The target was a RidA family protein.

Target sequence: MTHALINPDGLHDPVPFGYSHTAVVPAGTELVLIAGQYGSGPDGAVVSTDFTEQVKQAFFNVGVALAAHGLDLGHVVQLRTYVVNHDVSKLGPIAEAVREGWGANPPTQTLIGVASLAAPDVLFEVEALAARP

Starting minibinder sequence: NEIEELKEKIKEKKSKIIDLVDPEQKEIIEEIFEEHGDTGDDGNYNEFLRLLFRYASEVKGDEKGQEIVSRLFFAFSDLAADMREAKKLEEEQ

This is the structural model for those sequences.
């Protein structure tokens, strides 16, 4: 890991909830920007009408995008998640997907509730910023 | 009926949540469940989250405890989906 995650004692512990408060990226580090990924299959259609299944596929697609640059999930320093008509029942599936991908070392994250995304059946989207070691 | 089946599913999920916690922490979770009943909206779920943040603080630095908080976070979120559906069905009656 080329970046350092720091969770200051003055803030609550975010790790069980699927994120870290801060990440430090050293000067000169090459950044890889991953456009928002949604729960699409290879043809661009969502793989399911189920929110949790779209979340799983969206994170899988982040992994595919990273692999094109020779990277994996461990190189991600920042996530942004976009949730159509967010309510608290959406938090668990997102946190579980992050736990499966990052374990005890999740990247920073902002979750944003939105009215809609690019297509009516897209319920979830995630963008990522990665740092090449 | 549809509502009664969902309420039984909610009770099952609450029982599984209780089984996840150490005996010392069960009273906190049981108190949350008693105060909020089997149906709810996002306002009721805020109290679940506040207690989870407090619990996370108590087990900070304990890898096993942190894992349990993470599993509880998922389980509460999953339970909230059923509670919201139950509230919706009751309002349609």
């Amino acid at each position: 890991m080329t970046h350092a995650l720091i969770n200051p004692d003055g803030l609550h512990d975010p790790v069980p909830f699927g994120y870290s408060h801060t990440a430090v990226v050293p000067a000169g580090t090459e950044l890889v920007l991953i456009a928002g990924q949604y729960g699409s299959g290879p043809d661009g259609a969502v793989v399911s009408t189920d929110f949790t299944e779209q979340v799983k596929q969206a994170f899988f697609n982040v992994g595919v995008a990273l692999a094109a640059h020779g990277l994996d999930l461990g190189h991600v320093v920042q996530l942004r998640t976009y949730v159509v008509n967010h309510d608290v029942s959406k938090l668990g599936p997102i946190a579980e997907a992050v736990r499966e991908g990052w374990g005890a070392n999740p990247p920073t994250q902002t979750l944003i509730g939105v009215a809609s995304l690019a297509a009516p059946d897209v319920l979830f989207e995630v963008e990522a910023l990665a740092a090449r070691p | 009926n549809e509502i009664e089946e969902l309420k039984e599913k909610i009770k099952e999920k609450k029982s599984k949540i209780i089984d996840l916690v150490d005996p010392e922490q069960k009273e906190i979770i049981e108190e949350i469940f008693e105060e909020h009943g089997d149906t709810g909206d996002d306002g009721n779920y805020n109290e679940f989250l506040r207690l989870l943040f407090r619990y996370a603080s108590e087990v900070k630095g304990d890898e096993k405890g942190q894992e349990i908080v993470s599993r509880l976070f998922f389980a509460f979120s999953d339970l909230a989906a059923d509670m919201r559906e139950a509230k919706k069905l009751e309002e349609e009656q």

All structures and binding outcomes here were computational predictions, and none was measured experimentally.

The first mutant changed the binder's aspartate 42 to asparagine, lysine 60 to histidine and phenylalanine 73 to glutamate. Predicted binding was far weaker, with no reliable pose. Phe73, on helix 4, had lain against target Phe17, Leu91 and Ala95, a hydrophobic patch probably unsuited to a carboxylate. The loop residue Lys60 had formed a salt bridge with target Asp9. Removing Asp42's charge near target Asp87 did not rescue the combination.

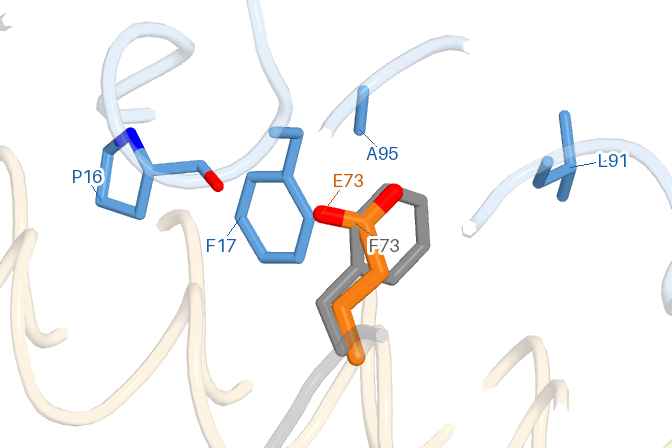
Phenylalanine 73 to glutamate, overlaid on the earlier pose, with the old side chain gray, the new one orange and target Pro16, Phe17, Leu91 and Ala95 blue. In every panel, a dashed line is a polar contact in that particular model; some don't hold up in repeat predictions, and the text doesn't count them.

The next mutant altered helix 4 of the starting design: glutamate 67 to isoleucine, serine 70 to glycine, alanine 80 to glycine and alanine 81 to isoleucine. Computed binding fell sharply, and placement was uncertain. The edits removed Glu67's charge, which had paired with target Arg99, and Ser70's hydroxyl, which had bonded to the target backbone at Pro16. Two glycines may also have loosened the helix.

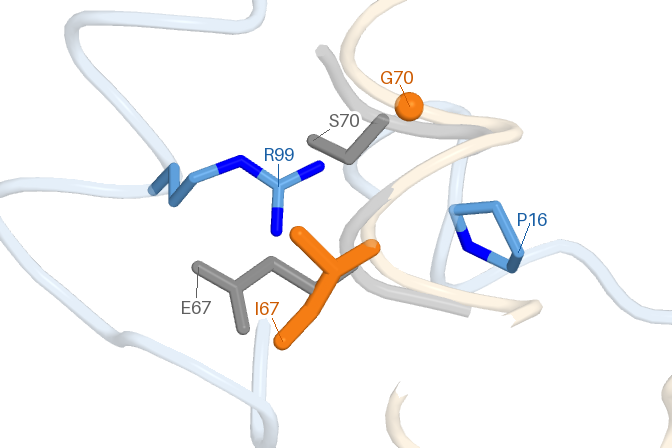
Serine 70 to glycine and glutamate 67 to isoleucine, with target Pro16 and Arg99.

Changing lysine 60 to isoleucine, glutamate 67 to aspartate and alanine 81 to valine was predicted to destabilize the complex greatly. No dependable pose emerged, but isoleucine could not pair with target Asp9, and the shorter aspartate may have fallen short of target Arg99. The starting design remained the running best.

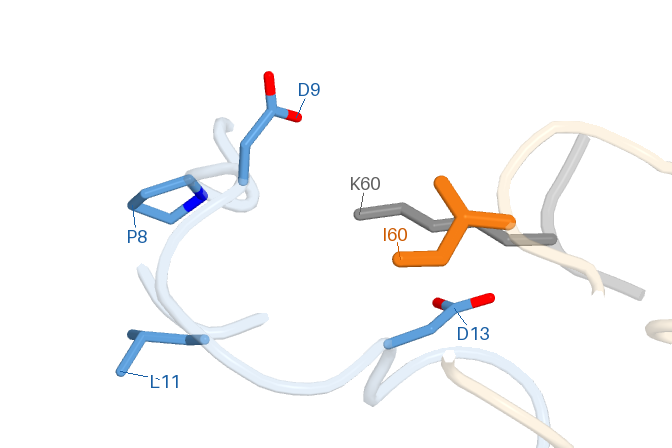
Lysine 60 to isoleucine, with target Pro8, Asp9, Leu11 and Asp13.

With tyrosine 45 to serine and lysine 60 to arginine, predicted binding was stronger, and this mutant became the running best. Ser45, on helix 3, still touched target Val88. Arg60 exchanged the Asp9 salt bridge for hydrogen bonds to the target backbone at Asn7, Pro8 and Leu11, and rested against Asp13. Arginine's several donors plausibly suited this loop's carbonyls, although neither edit was tested alone.

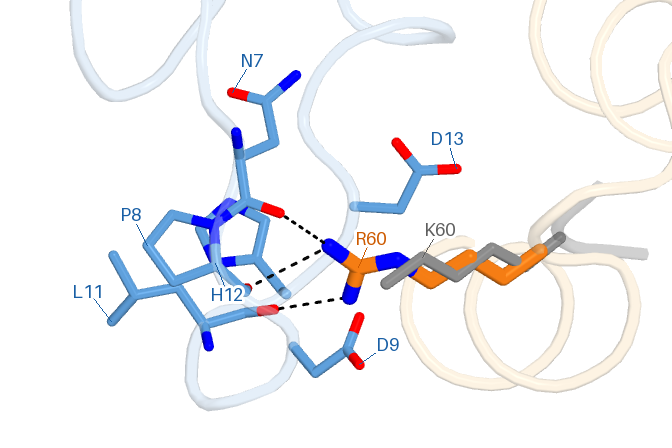
Lysine 60 to arginine, with target Asn7, Pro8, Asp9, Leu11, His12 and Asp13.

A mutant combining leucine 52 to valine, glutamate 67 to tryptophan, phenylalanine 73 to alanine and phenylalanine 74 to asparagine was expected to reduce affinity severely. Its position was unresolved. Binder Leu52 and Phe73 had both covered target Phe17, and Phe74 had covered target Gly92 and Glu96, so shrinking all three probably removed much of the packing.

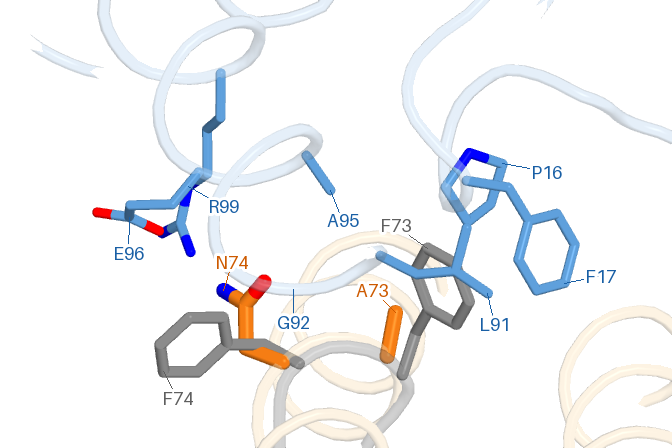
Phenylalanine 73 to alanine and phenylalanine 74 to asparagine, overlaid on the earlier pose, with target residues including Phe17, Leu91 and Glu96.

The modelled interface improved with serine 70 to alanine and phenylalanine 74 to isoleucine, and both edits were carried forward. Ala70 still lay against target Pro16, so the serine's hydrogen bond appeared dispensable. Ile74 met target Ala95 and Glu96 rather than Gly92 and Glu96, perhaps fitting that helix better than a ring.

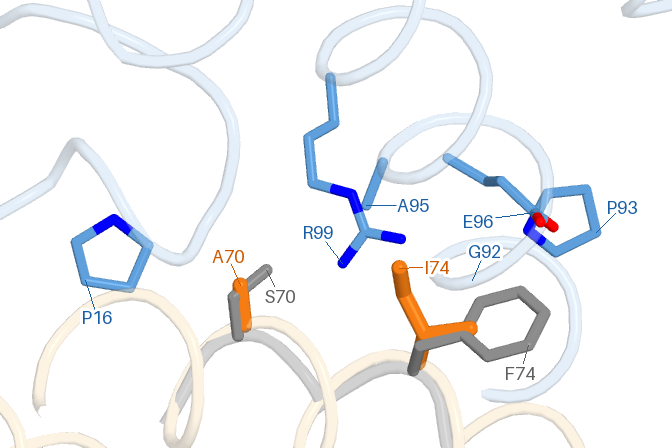
Phenylalanine 74 to isoleucine and serine 70 to alanine, with target residues including Pro16, Ala95 and Glu96.

Editing arginine 60 to proline and arginine 84 to aspartate made predicted binding much weaker. Pro60, lacking hydrogen-bond donors, kept no lasting contact with the target. On helix 4, Asp84 replaced a salt bridge to target Asp87 with a probably repulsive pairing, and binder Ala80 left target Ser89. The running best stood.

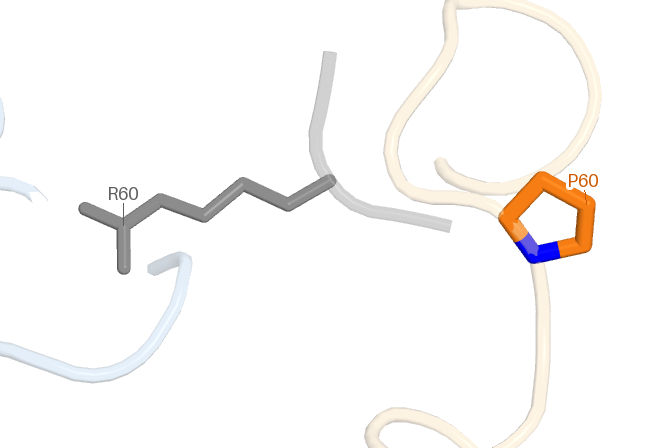
Arginine 60 to proline, with the old binder overlaid on the new pose and no target residue near enough to draw.

Computed binding went up with serine 57 to asparagine, alanine 70 to glutamate and arginine 84 to asparagine, giving a new running best. On helix 3, Asn57 reached target His12 and hydrogen-bonded to the Asp13 backbone, where serine had made no steady contact. Glu70 stayed against target Pro16 and took over the Arg99 salt bridge from binder Glu67. Asn84 only grazed target Asp87 and Ser89, suggesting that its predecessor's salt bridge was expendable.

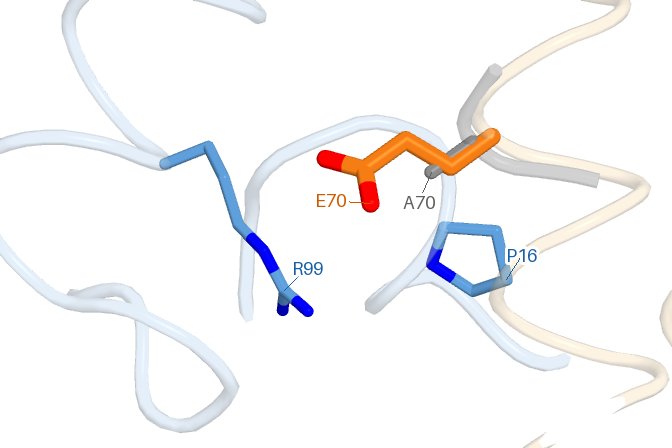
Alanine 70 to glutamate, with target Pro16 and Arg99.

Glutamate 70 to aspartate, together with isoleucine 74 to leucine, was expected to reduce affinity, and neither edit was kept. Asp70 retained the salt bridge to target Arg99 but no longer packed against it or Pro16, and binder Gln66 also left Pro16. Leu74 touched target Gly92 instead of Glu96. Charge pairing apparently did not compensate for the altered packing.

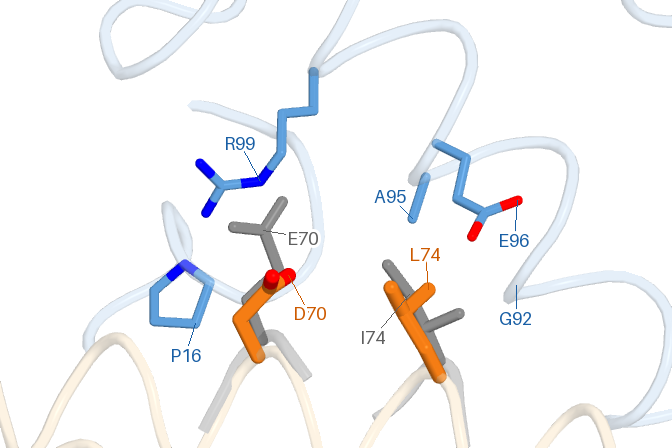
Isoleucine 74 to leucine and glutamate 70 to aspartate, with target Pro16, Gly92, Ala95, Glu96 and Arg99.

The modelled interface deteriorated markedly with serine 45 to leucine, phenylalanine 53 to methionine, isoleucine 74 to threonine and alanine 81 to isoleucine. Leu45 and Met53 kept their predecessors' partners, and Ile81 settled against target Ser89. However, the smaller, polar Thr74 merely brushed target Glu96 and Arg99, and binder Gln66 lost target Pro16. These changes only partly explained so large a decline.

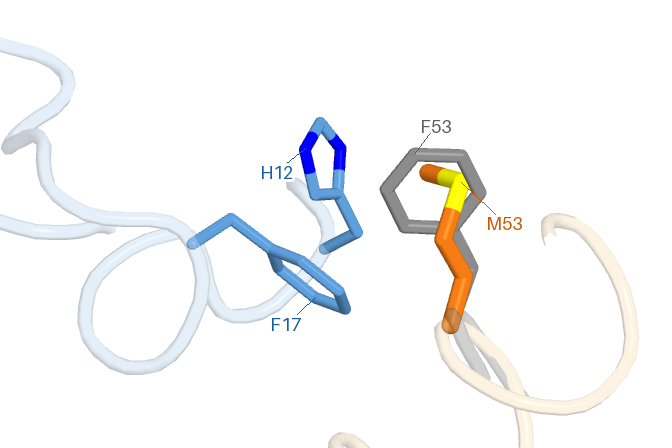
Phenylalanine 53 to methionine, with target His12 and Phe17.

Changing lysine 7 to arginine, phenylalanine 53 to isoleucine, alanine 80 to valine and alanine 86 to leucine was predicted to stabilize the complex, and this mutant became the running best. Ile53, on helix 3, preserved contact with target His12 and Phe17. The larger Val80 reached target Val88 as well as Ser89, a plausible hydrophobic gain. Arg7 and Leu86 made no persistent target contact, and no edit was isolated.

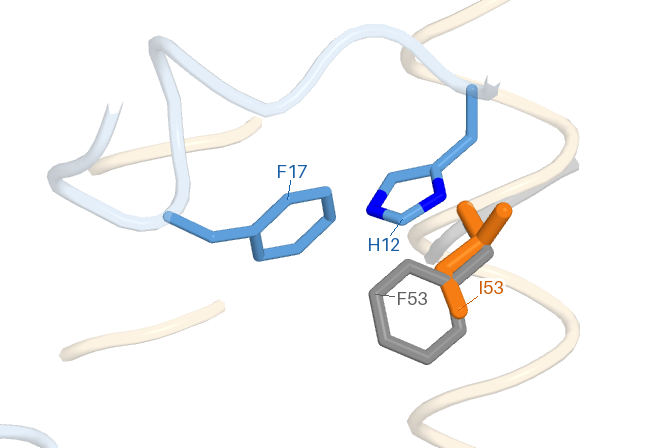
Phenylalanine 53 to isoleucine, with target His12 and Phe17.

With alanine 56 to leucine and glutamate 70 to glutamine, computed binding went down steeply. Gln70 kept its packing but traded the salt bridge to target Arg99 for a hydrogen bond. Leu56 spread from target Phe17 onto Asp13 and Pro16, while binder Ile53 and Asn57 lost His12 and Asn57 lost its backbone bond. Although Arg60 gained contacts with target Asp9, the added bulk may have pushed helix 3 away.

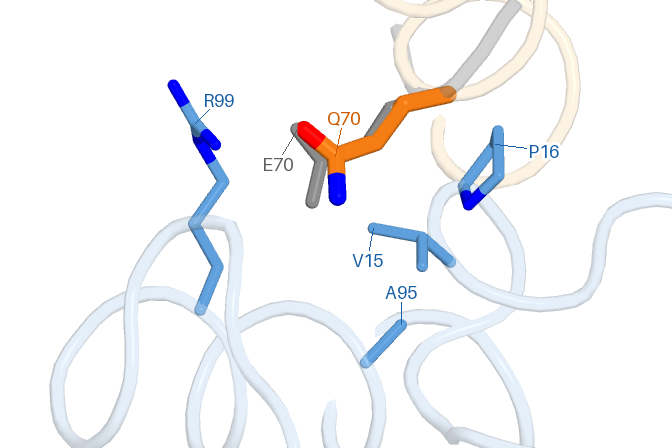
Glutamate 70 to glutamine, with target Val15, Pro16, Ala95 and Arg99.

Predicted binding was far weaker for isoleucine 53 to methionine, valine 69 to asparagine and glutamate 70 to proline, and no credible pose was found. Val69 had lain against target Pro16 and Phe17, a nonpolar surface probably unfavorable to an amide. Proline may also have distorted helix 4.

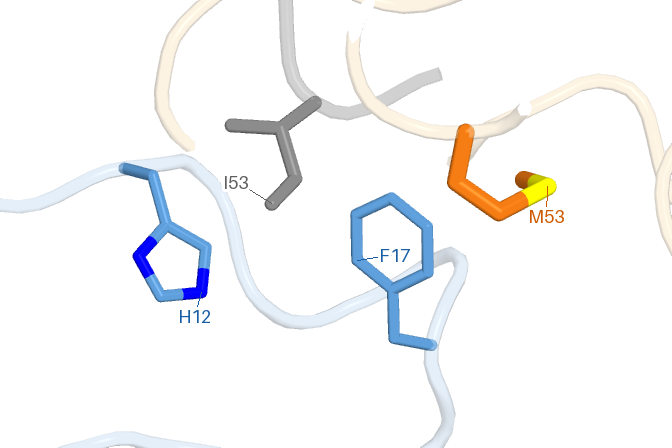
Isoleucine 53 to methionine, overlaid on the earlier pose, with target His12 and Phe17.

Isoleucine 53 to proline with serine 77 to tyrosine was predicted to destabilize the complex strongly. Pro53 touched target His12 but lost Phe17. On helix 4, Tyr77 lay against target Val88, Ser89 and Leu91 without the serine's hydrogen bonds to the backbone of Val88, Ser89 and Gly92, and binder Phe76 left Val88. The ring was probably too large for this site.

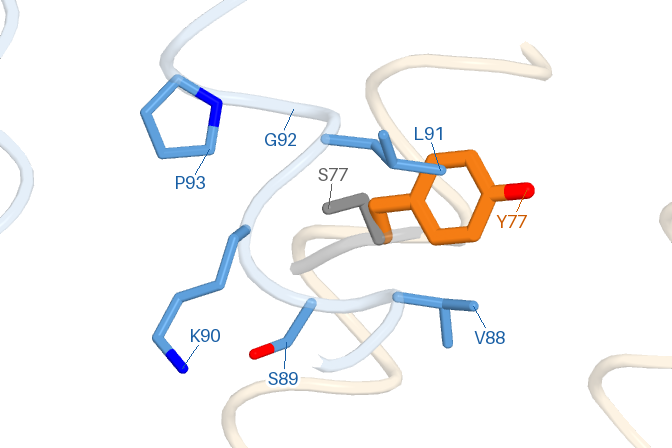
Serine 77 to tyrosine, with target Val88, Ser89, Lys90, Leu91, Gly92 and Pro93.

Isoleucine 53 to valine and phenylalanine 73 to leucine left computed binding about unchanged, and the running best stayed. Val53 retained target His12 and Phe17, while Leu73 retained Phe17 and Leu91 but not Ala95. Binder Val69 and Ile74 lost Phe17 and Gly92, respectively, yet the smaller hydrophobic side chains seemed sufficient.

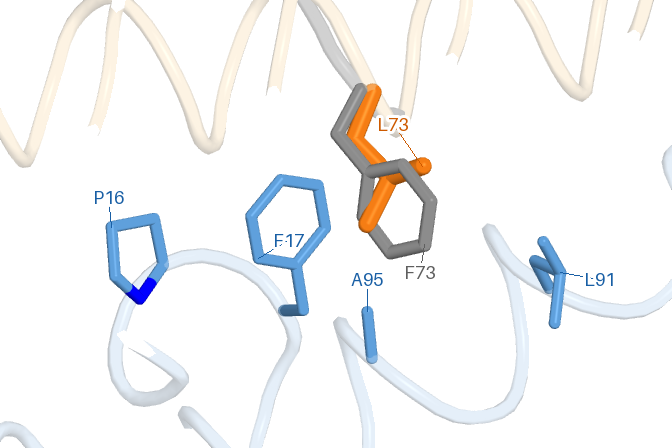
Phenylalanine 73 to leucine, with target Pro16, Phe17, Leu91 and Ala95.

Changing glutamate 70 to alanine and glutamate 92 to alanine was expected to leave affinity similar, and the mutant was not adopted. Binder position 92 had no stable target contact either way. Ala70 still met target Pro16 and Arg99 without a salt bridge, suggesting that the charge contributed little to the earlier gain.

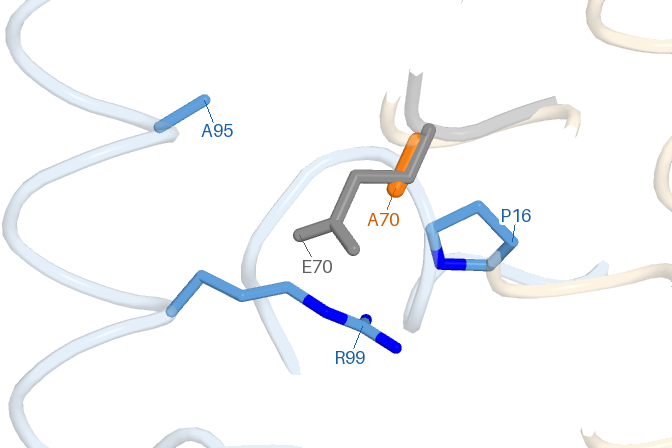
Glutamate 70 to alanine, with target Pro16, Ala95 and Arg99.

The best design overall was therefore the mutant that introduced Arg7, Ile53, Val80 and Leu86. Its modelled interface was confident, and its predicted binding was far stronger than that of the starting design.

Final sequence: NEIEELREKIKEKKSKIIDLVDPEQKEIIEEIFEEHGDTGDDGNSNEFLRLLIRYANEVRGDEKGQEIVERLFIAFSDLVADMNELKKLEEEQ

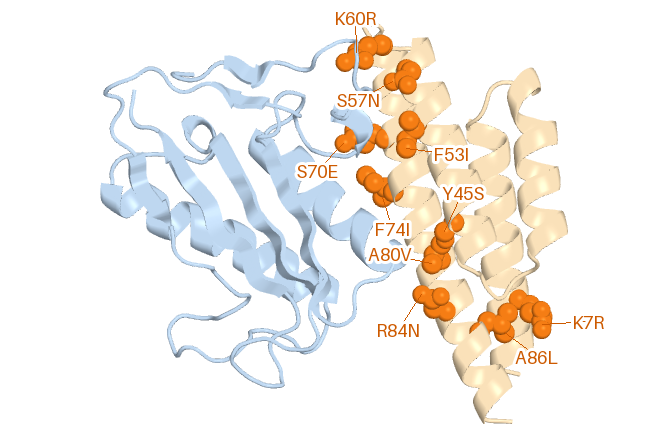
The final complex, with the target pale blue, the binder pale orange and side chains differing from the start as orange spheres.

Although edits were always tested in groups, the predictions favored hydrophobic cover around target Pro16 and Phe17, supplied by binder Leu52, Ile53, a small Ala56, Val69 and Phe73, with valine at 53 and leucine at 73 tolerated. Along the target's loop from Asn7 to Asp13, they favored hydrogen-bond donors: Arg60, Asn57 and Gln66. Position 70 accepted glutamate or alanine against target Pro16 and Arg99. Facing the target helix, they favored hydrophobic Ile74, Phe76 and Val80, with a compact Ser77 bonding to its backbone and a neutral Asn84 beside target Asp87. They argued against polar side chains at 69, 73 and 74, bulk at 56 and 77, a negative charge at 84, and proline or glycine at the interface.